# A nanobody against a DUF7296 domain protein

The starting design was a 121-residue nanobody that lay with its CDR3 along a strand of the target, a DUF7296 domain-containing protein from Pseudonocardiaceae.

Target: MKFYEFRQTNTGGRFVFDRARGITKHVVIEATSAEEANRRASEIGLNFDDADTCCGERWQLAEDFDGCGGYDVPTVEDGSTPAEELVPEVGYLELEGPHVYVHHANGVIAGYADPGPTA

Starting nanobody: QVQLVESGGGLVQAGGSLRLSCAASGFTYLVWRMEWYRQAPGKEREGLAGIDYDGHGTRYADSVKGRFTISRDNAKNTVYLQMNSLKPEDTAVYYCNVEARPSRTEFLLYWGQGTQVTVSA

Co-folded model of the target and the binder:
């Protein structure tokens, strides 16, 4: 099992959020392959046909290049950042709630919100 | 282990009433938000109502506002949906969804298995 990141662009000048489906700027899916991850992403509601001429595709399909697809743990930013440690981008419209959802193979959806300043 | 068990579904005549329950067990964390959804065959899942732990943030979809009432019993970790003035178009599988919060930054979402509601003309 591997974890595949799907990163949303603001196609059409907005991000699409859906708490119930576990859709936010970063969606991570646990799957056995990029193909399975893409199928599950579509079932969840990621629209890979949502594009415009200025900003391109909202979501890009995951790929397994030479067996180098996915990561052993939930990560974002091409594997450089653990999902629970992501600091949201400054300057976008404010997102209330998680900025990463991890869809586990057992059906649990884990969301991670901005940790903020140390309390 | 975490379980969500919906109950209270069944067959009812138009204009009738049903009360759905969703009992959440096995949680070691605060169950912050509980919501009801439904899905009719061939249609997309529709959000119906939601309620937070403290009773604030109660919301209803326009299609059910005034007919359905959400409530929760925090001692039992159970959410209810009182459905009145039922119509044949309310026929669907009804699901509960819960959001548990292990910390202020971690959110866990769980779905129930669903309970069938059928409203006959």

Numbering is sequential along each chain, without an antibody scheme. All structures and binding outcomes here were computed, and none was measured.

The binder's T105, F107 and L109 made backbone hydrogen bonds to the target's A113, G111 and I109, respectively. At a nearby target helix, the binder's E35 and E99 formed salt bridges with R19, while its framework residues Y37 and W111 rested against A20.

## R104N, E106R and F107L

These swaps together gave a large predicted gain and became the working design. Position 104 lost its hydrogen bond to the target's P115 backbone, and 106 stayed against target Y112. Leucine at 107 kept the target's P98 and G111 but released A113. The binder's R101 gained a salt bridge to target D114, and its T105 left P115 to contact P88 and bond with D114's backbone. That rearrangement may explain the gain, though this variant could not apportion credit.

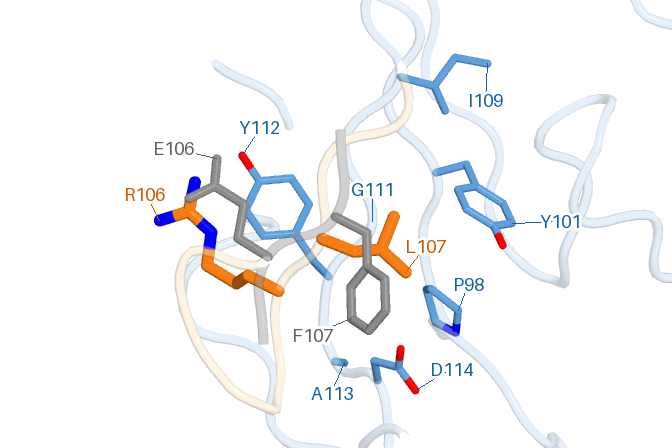
F107L and E106R near target P98, G111, Y112 and D114, with old side chains gray, new ones orange and target residues blue. In every panel, a dashed line is a polar contact in that particular model; the text goes by what most predictions agree on, which may be fewer bonds.

## L30S, N104S and R106F

Computed binding went down with this set. Position 30 had no stable contact either way, and 104 remained peripheral. Phenylalanine at 106 reached the target's A110 as well as Y112, but the binder's T105 lost target P88, a possible cost.

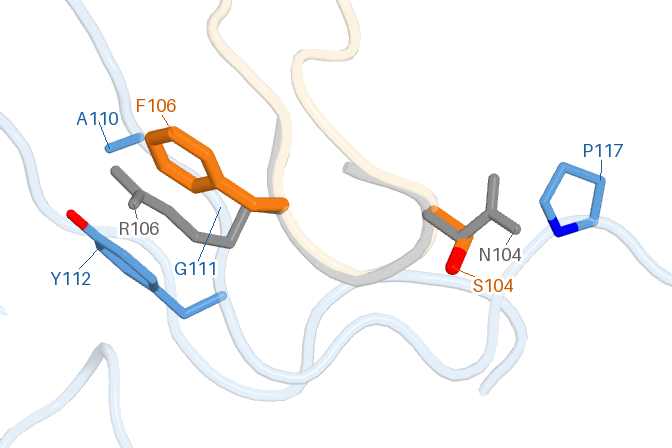
R106F and N104S beside target A110, Y112 and P117.

## R106Y, L108I and L109F

This variant scored far below the working design and could not be placed reliably. The original leucines had lain against the target's V108, A110 and I109. Changing their shapes may have disturbed the strand pairing, but no individual swap could be blamed.

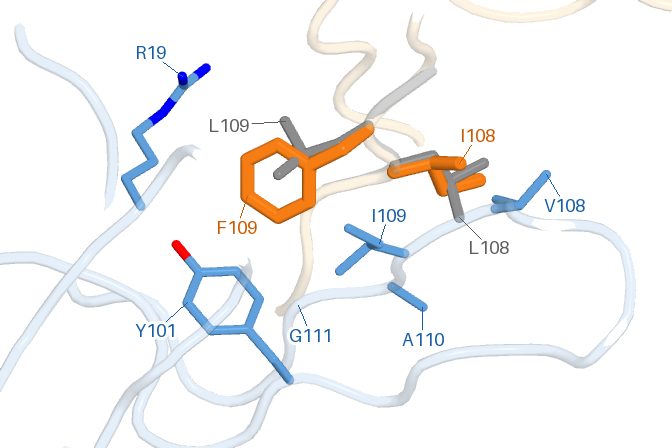
L109F and L108I, laid onto the earlier pose, near target V108, I109 and A110.

## N97M

N97M was predicted to strengthen binding and was carried forward. The asparagine, originally hydrogen-bonded to target R19, by now only grazed it, as did methionine. The contacts did not explain the gain.

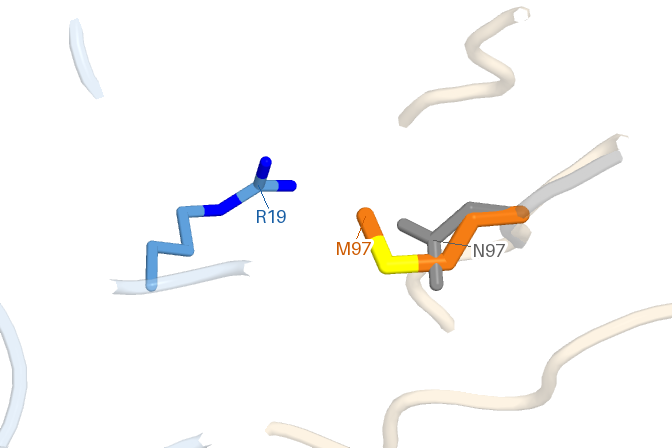
N97M beside target R19.

## Y110I

Y110I left computed binding about level and was not kept. Isoleucine replaced tyrosine against the target's V108, and the binder's L109 regained a contact with target Y101. An aliphatic side chain apparently served as well as the ring.

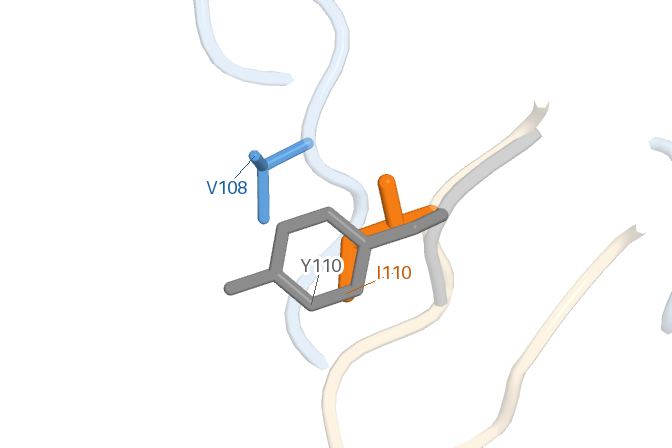
Y110I beside target V108.

## R101P

A large predicted loss followed R101P, with no dependable pose. The arginine had paired with the target's D114 and leaned on P117. Proline cannot form that salt bridge and also constrains the backbone, so either effect could have mattered.

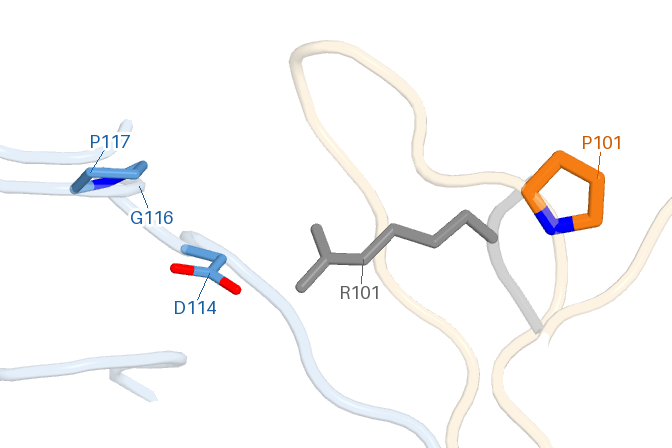
R101P near target D114 and P117.

## T105S, L107I and L109V

This trio was computed to be strongly unfavorable, leaving the pose uncertain. All the replaced residues had bonded to the target's backbone while their positions also contacted its P88, P98 or I109. Shortening or rebranching the side chains together may have spoiled that fit.

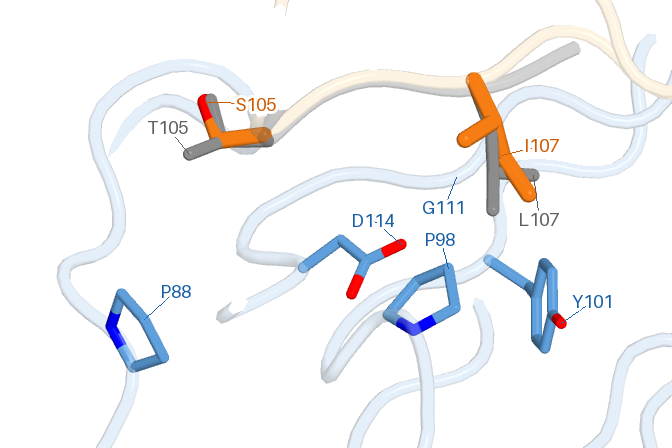
L107I and T105S near target P88, P98 and G111.

## L107T

L107T was predicted to weaken binding. Threonine kept the backbone bond to target G111, added another hydrogen bond there and touched D114, but it lost P98. The polar contact seemingly did not repay the loss of leucine's nonpolar one.

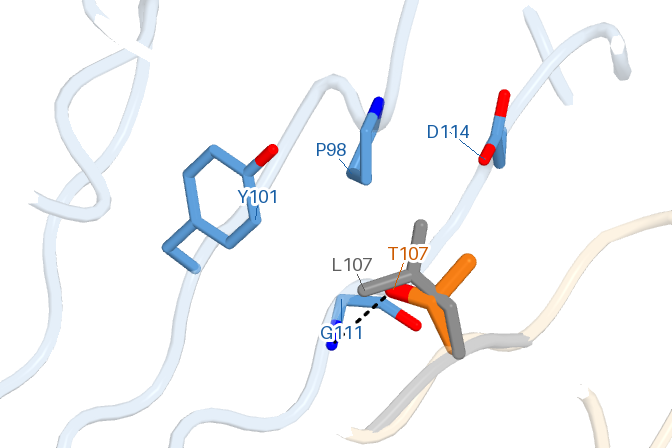
L107T near target P98, G111 and D114.

## R106Y, L109Y and Y110F

Computed binding fell steeply with these aromatic swaps, and no trustworthy pose emerged. The old residues had met the target's Y112, I109 and V108. As in the earlier tyrosine-106 variant, a ring also entered 109, so their effects could not be separated.

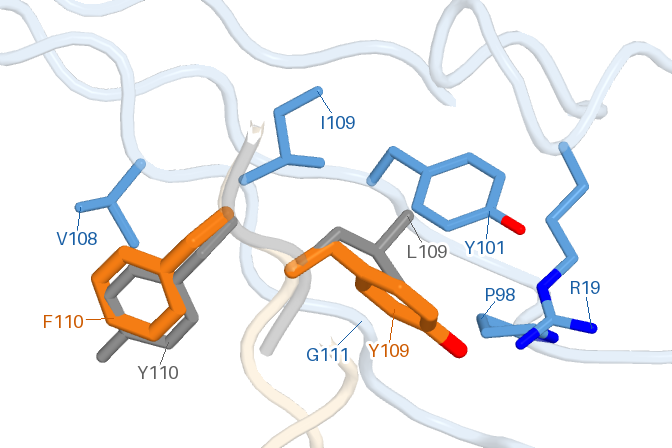
L109Y and Y110F near target V108 and I109.

## N104D, T105I and Y110R

These swaps produced a large predicted loss. Isoleucine preserved the contacts at 105, but arginine at 110 traded target V108 for a hydrogen bond to the target's N106 backbone. Aspartate at 104 sat near target D114, where like charges could repel. The binder's W32 and R101 both lost contact with target P117.

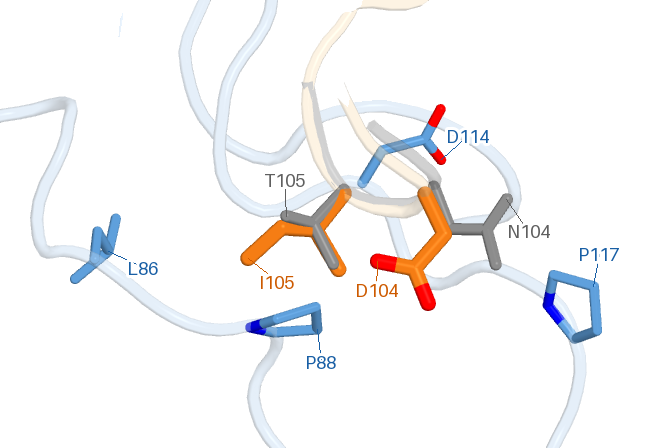
T105I and N104D near target P88, D114 and P117.

## T105H, L107F and Y110W

The variant with these rings scored well below the working design, by a wide margin. Positions 107 and 110 kept their partners, but histidine at 105 lost the target's P88 and the D114 backbone bond, settling against A113 and P115. The binder's R101 lost its salt bridge, and both it and W32 left target P117, suggesting a displaced loop.

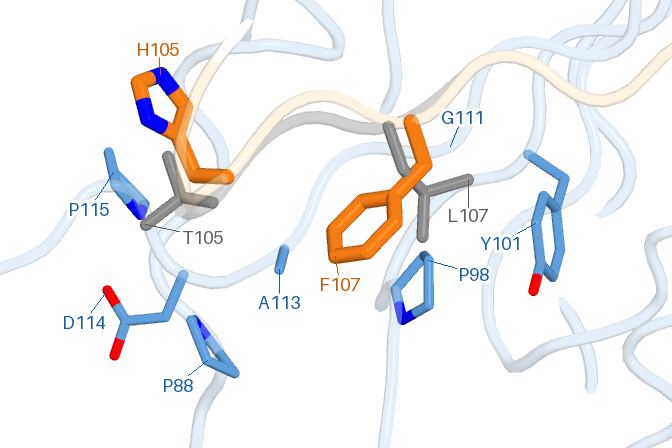
T105H and L107F near target P88, P98, D114 and P115.

## T105L, L107F and L108I

This combination was predicted to weaken binding greatly. Position 105 again exchanged the target's P88 and D114 for P115. Phenylalanine at 107 added target Y101, while isoleucine at 108 only skimmed the target's V108 and A110, which leucine had covered. Either loosened contact could have contributed.

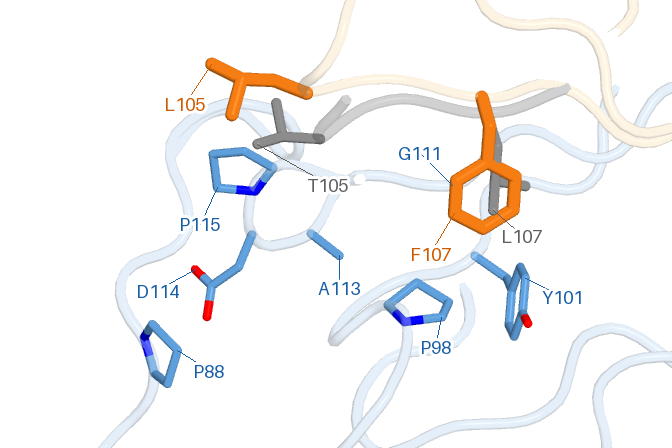
L107F and T105L near target P88, P98, Y101 and P115.

## T105I

Alone, T105I made no appreciable difference to predicted binding, and threonine stayed. Isoleucine, also beta-branched, kept the target's P88 and the backbone bonds to A113 and D114. The hydroxyl therefore looked dispensable, and the earlier loss involving T105I probably arose from its companion swaps.

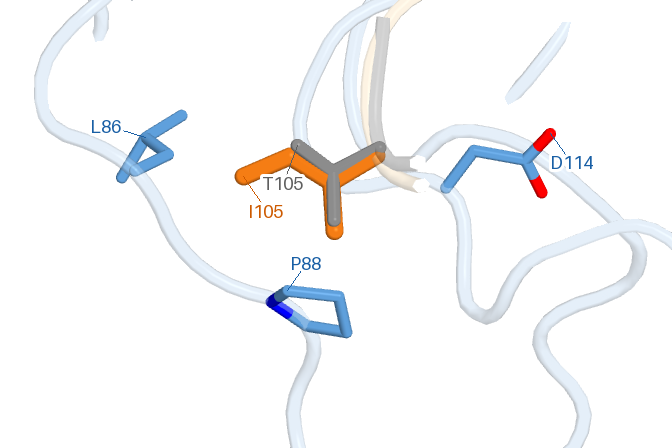
T105I near target L86, P88 and D114.

## T105L, R106N and L109V

Computed binding dropped sharply for this set. Every swapped position kept its target partners, including P88 for leucine at 105. Only the contact between the binder's R101 and target P117 disappeared, which hardly explained so large a loss.

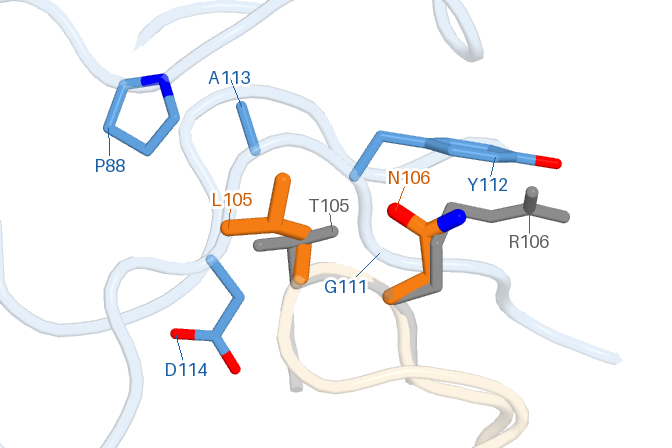
T105L and R106N near target P88, Y112 and D114.

## R101Y, T105P and L107H

These changes were computed to be highly unfavorable, and the binder had no well-defined placement. Tyrosine removed the charge that had paired with target D114, proline removed a backbone NH, and histidine put a polar ring where leucine had met target P98. Any of these could have hurt.

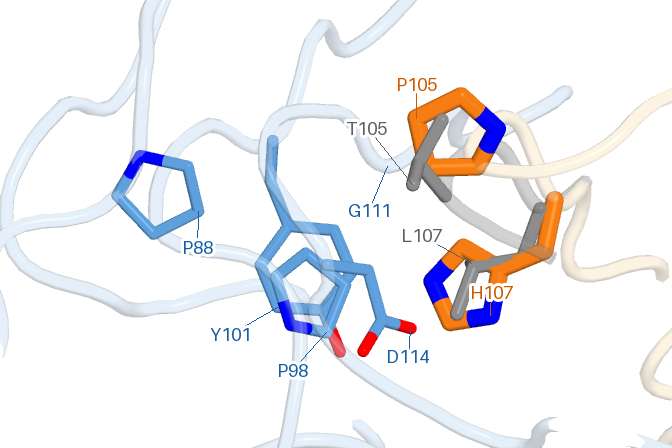
L107H and T105P near target P88, P98, G111 and D114.

## R106I

R106I scored about even with the working design, which retained arginine. Both side chains lay against target Y112, so a positive charge seemed unnecessary there.

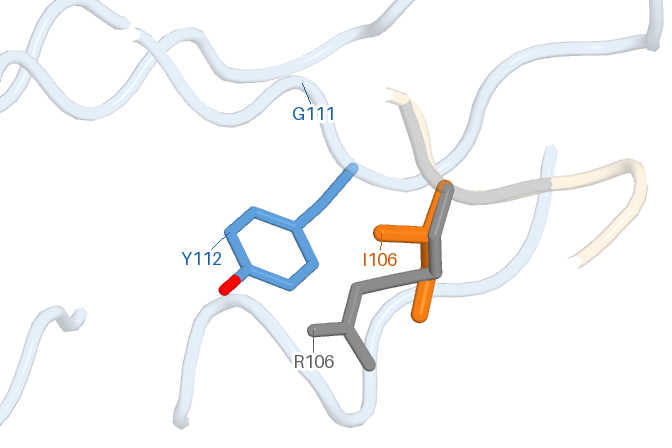
R106I beside target G111 and Y112.

## L107F

Restoring phenylalanine alone caused a large predicted loss. It kept the target's P98 and G111 and regained A113, while the binder's T105 touched target P115 again. The binder's R101 lost its salt bridge to target D114, and both it and W32 lost P117. The bulkier ring probably shifted the loop, which suggests that F107L contributed to the first gain.

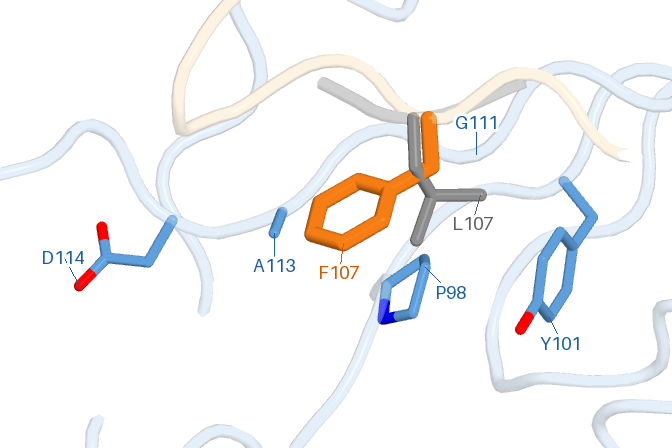
L107F near target P98, G111, A113 and D114.

## The final design

The best design carried N97M, R104N, E106R and F107L. It scored far above the start in predicted binding, with a confidently modelled interface.

Final nanobody: QVQLVESGGGLVQAGGSLRLSCAASGFTYLVWRMEWYRQAPGKEREGLAGIDYDGHGTRYADSVKGRFTISRDNAKNTVYLQMNSLKPEDTAVYYCMVEARPSNTRLLLYWGQGTQVTVSA

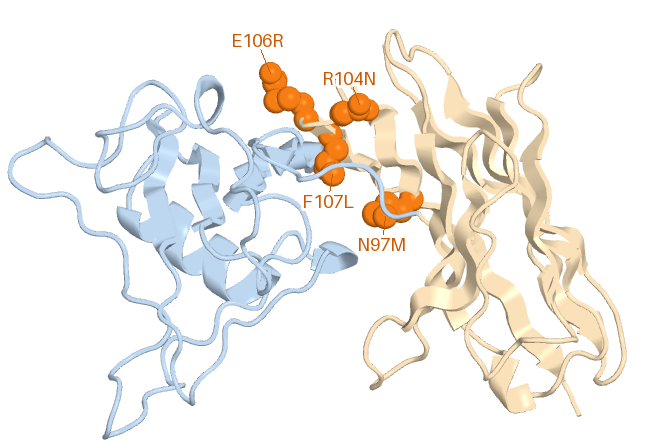
The final complex, with the target pale blue, the binder pale orange and side chains that differ from the start as orange spheres.

## What this target wants

The predictions favor a CDR3 whose positions 105, 107 and 109 pair with the target's backbone from I109 to D114. Leucine suited binder position 107, reaching target P98, whereas threonine and phenylalanine each did worse. Arginine at binder position 101 paired with target D114 and, alongside the binder's W32, covered P117; proline there is best avoided.

Threonine or isoleucine served at binder position 105, arginine or isoleucine at 106, and tyrosine or isoleucine at 110. Methionine beat asparagine at 97 for unclear reasons. Leucines at 108 and 109 are the cautious choice, since every variant replacing them lost predicted binding, though always with other swaps present. The binder's E35 and E99 against target R19, and Y37 and W111 against A20, persisted but were never varied.

Above all, the predictions favor preserving the fit around the target's P88, D114 and P117 over adding a local contact at its expense.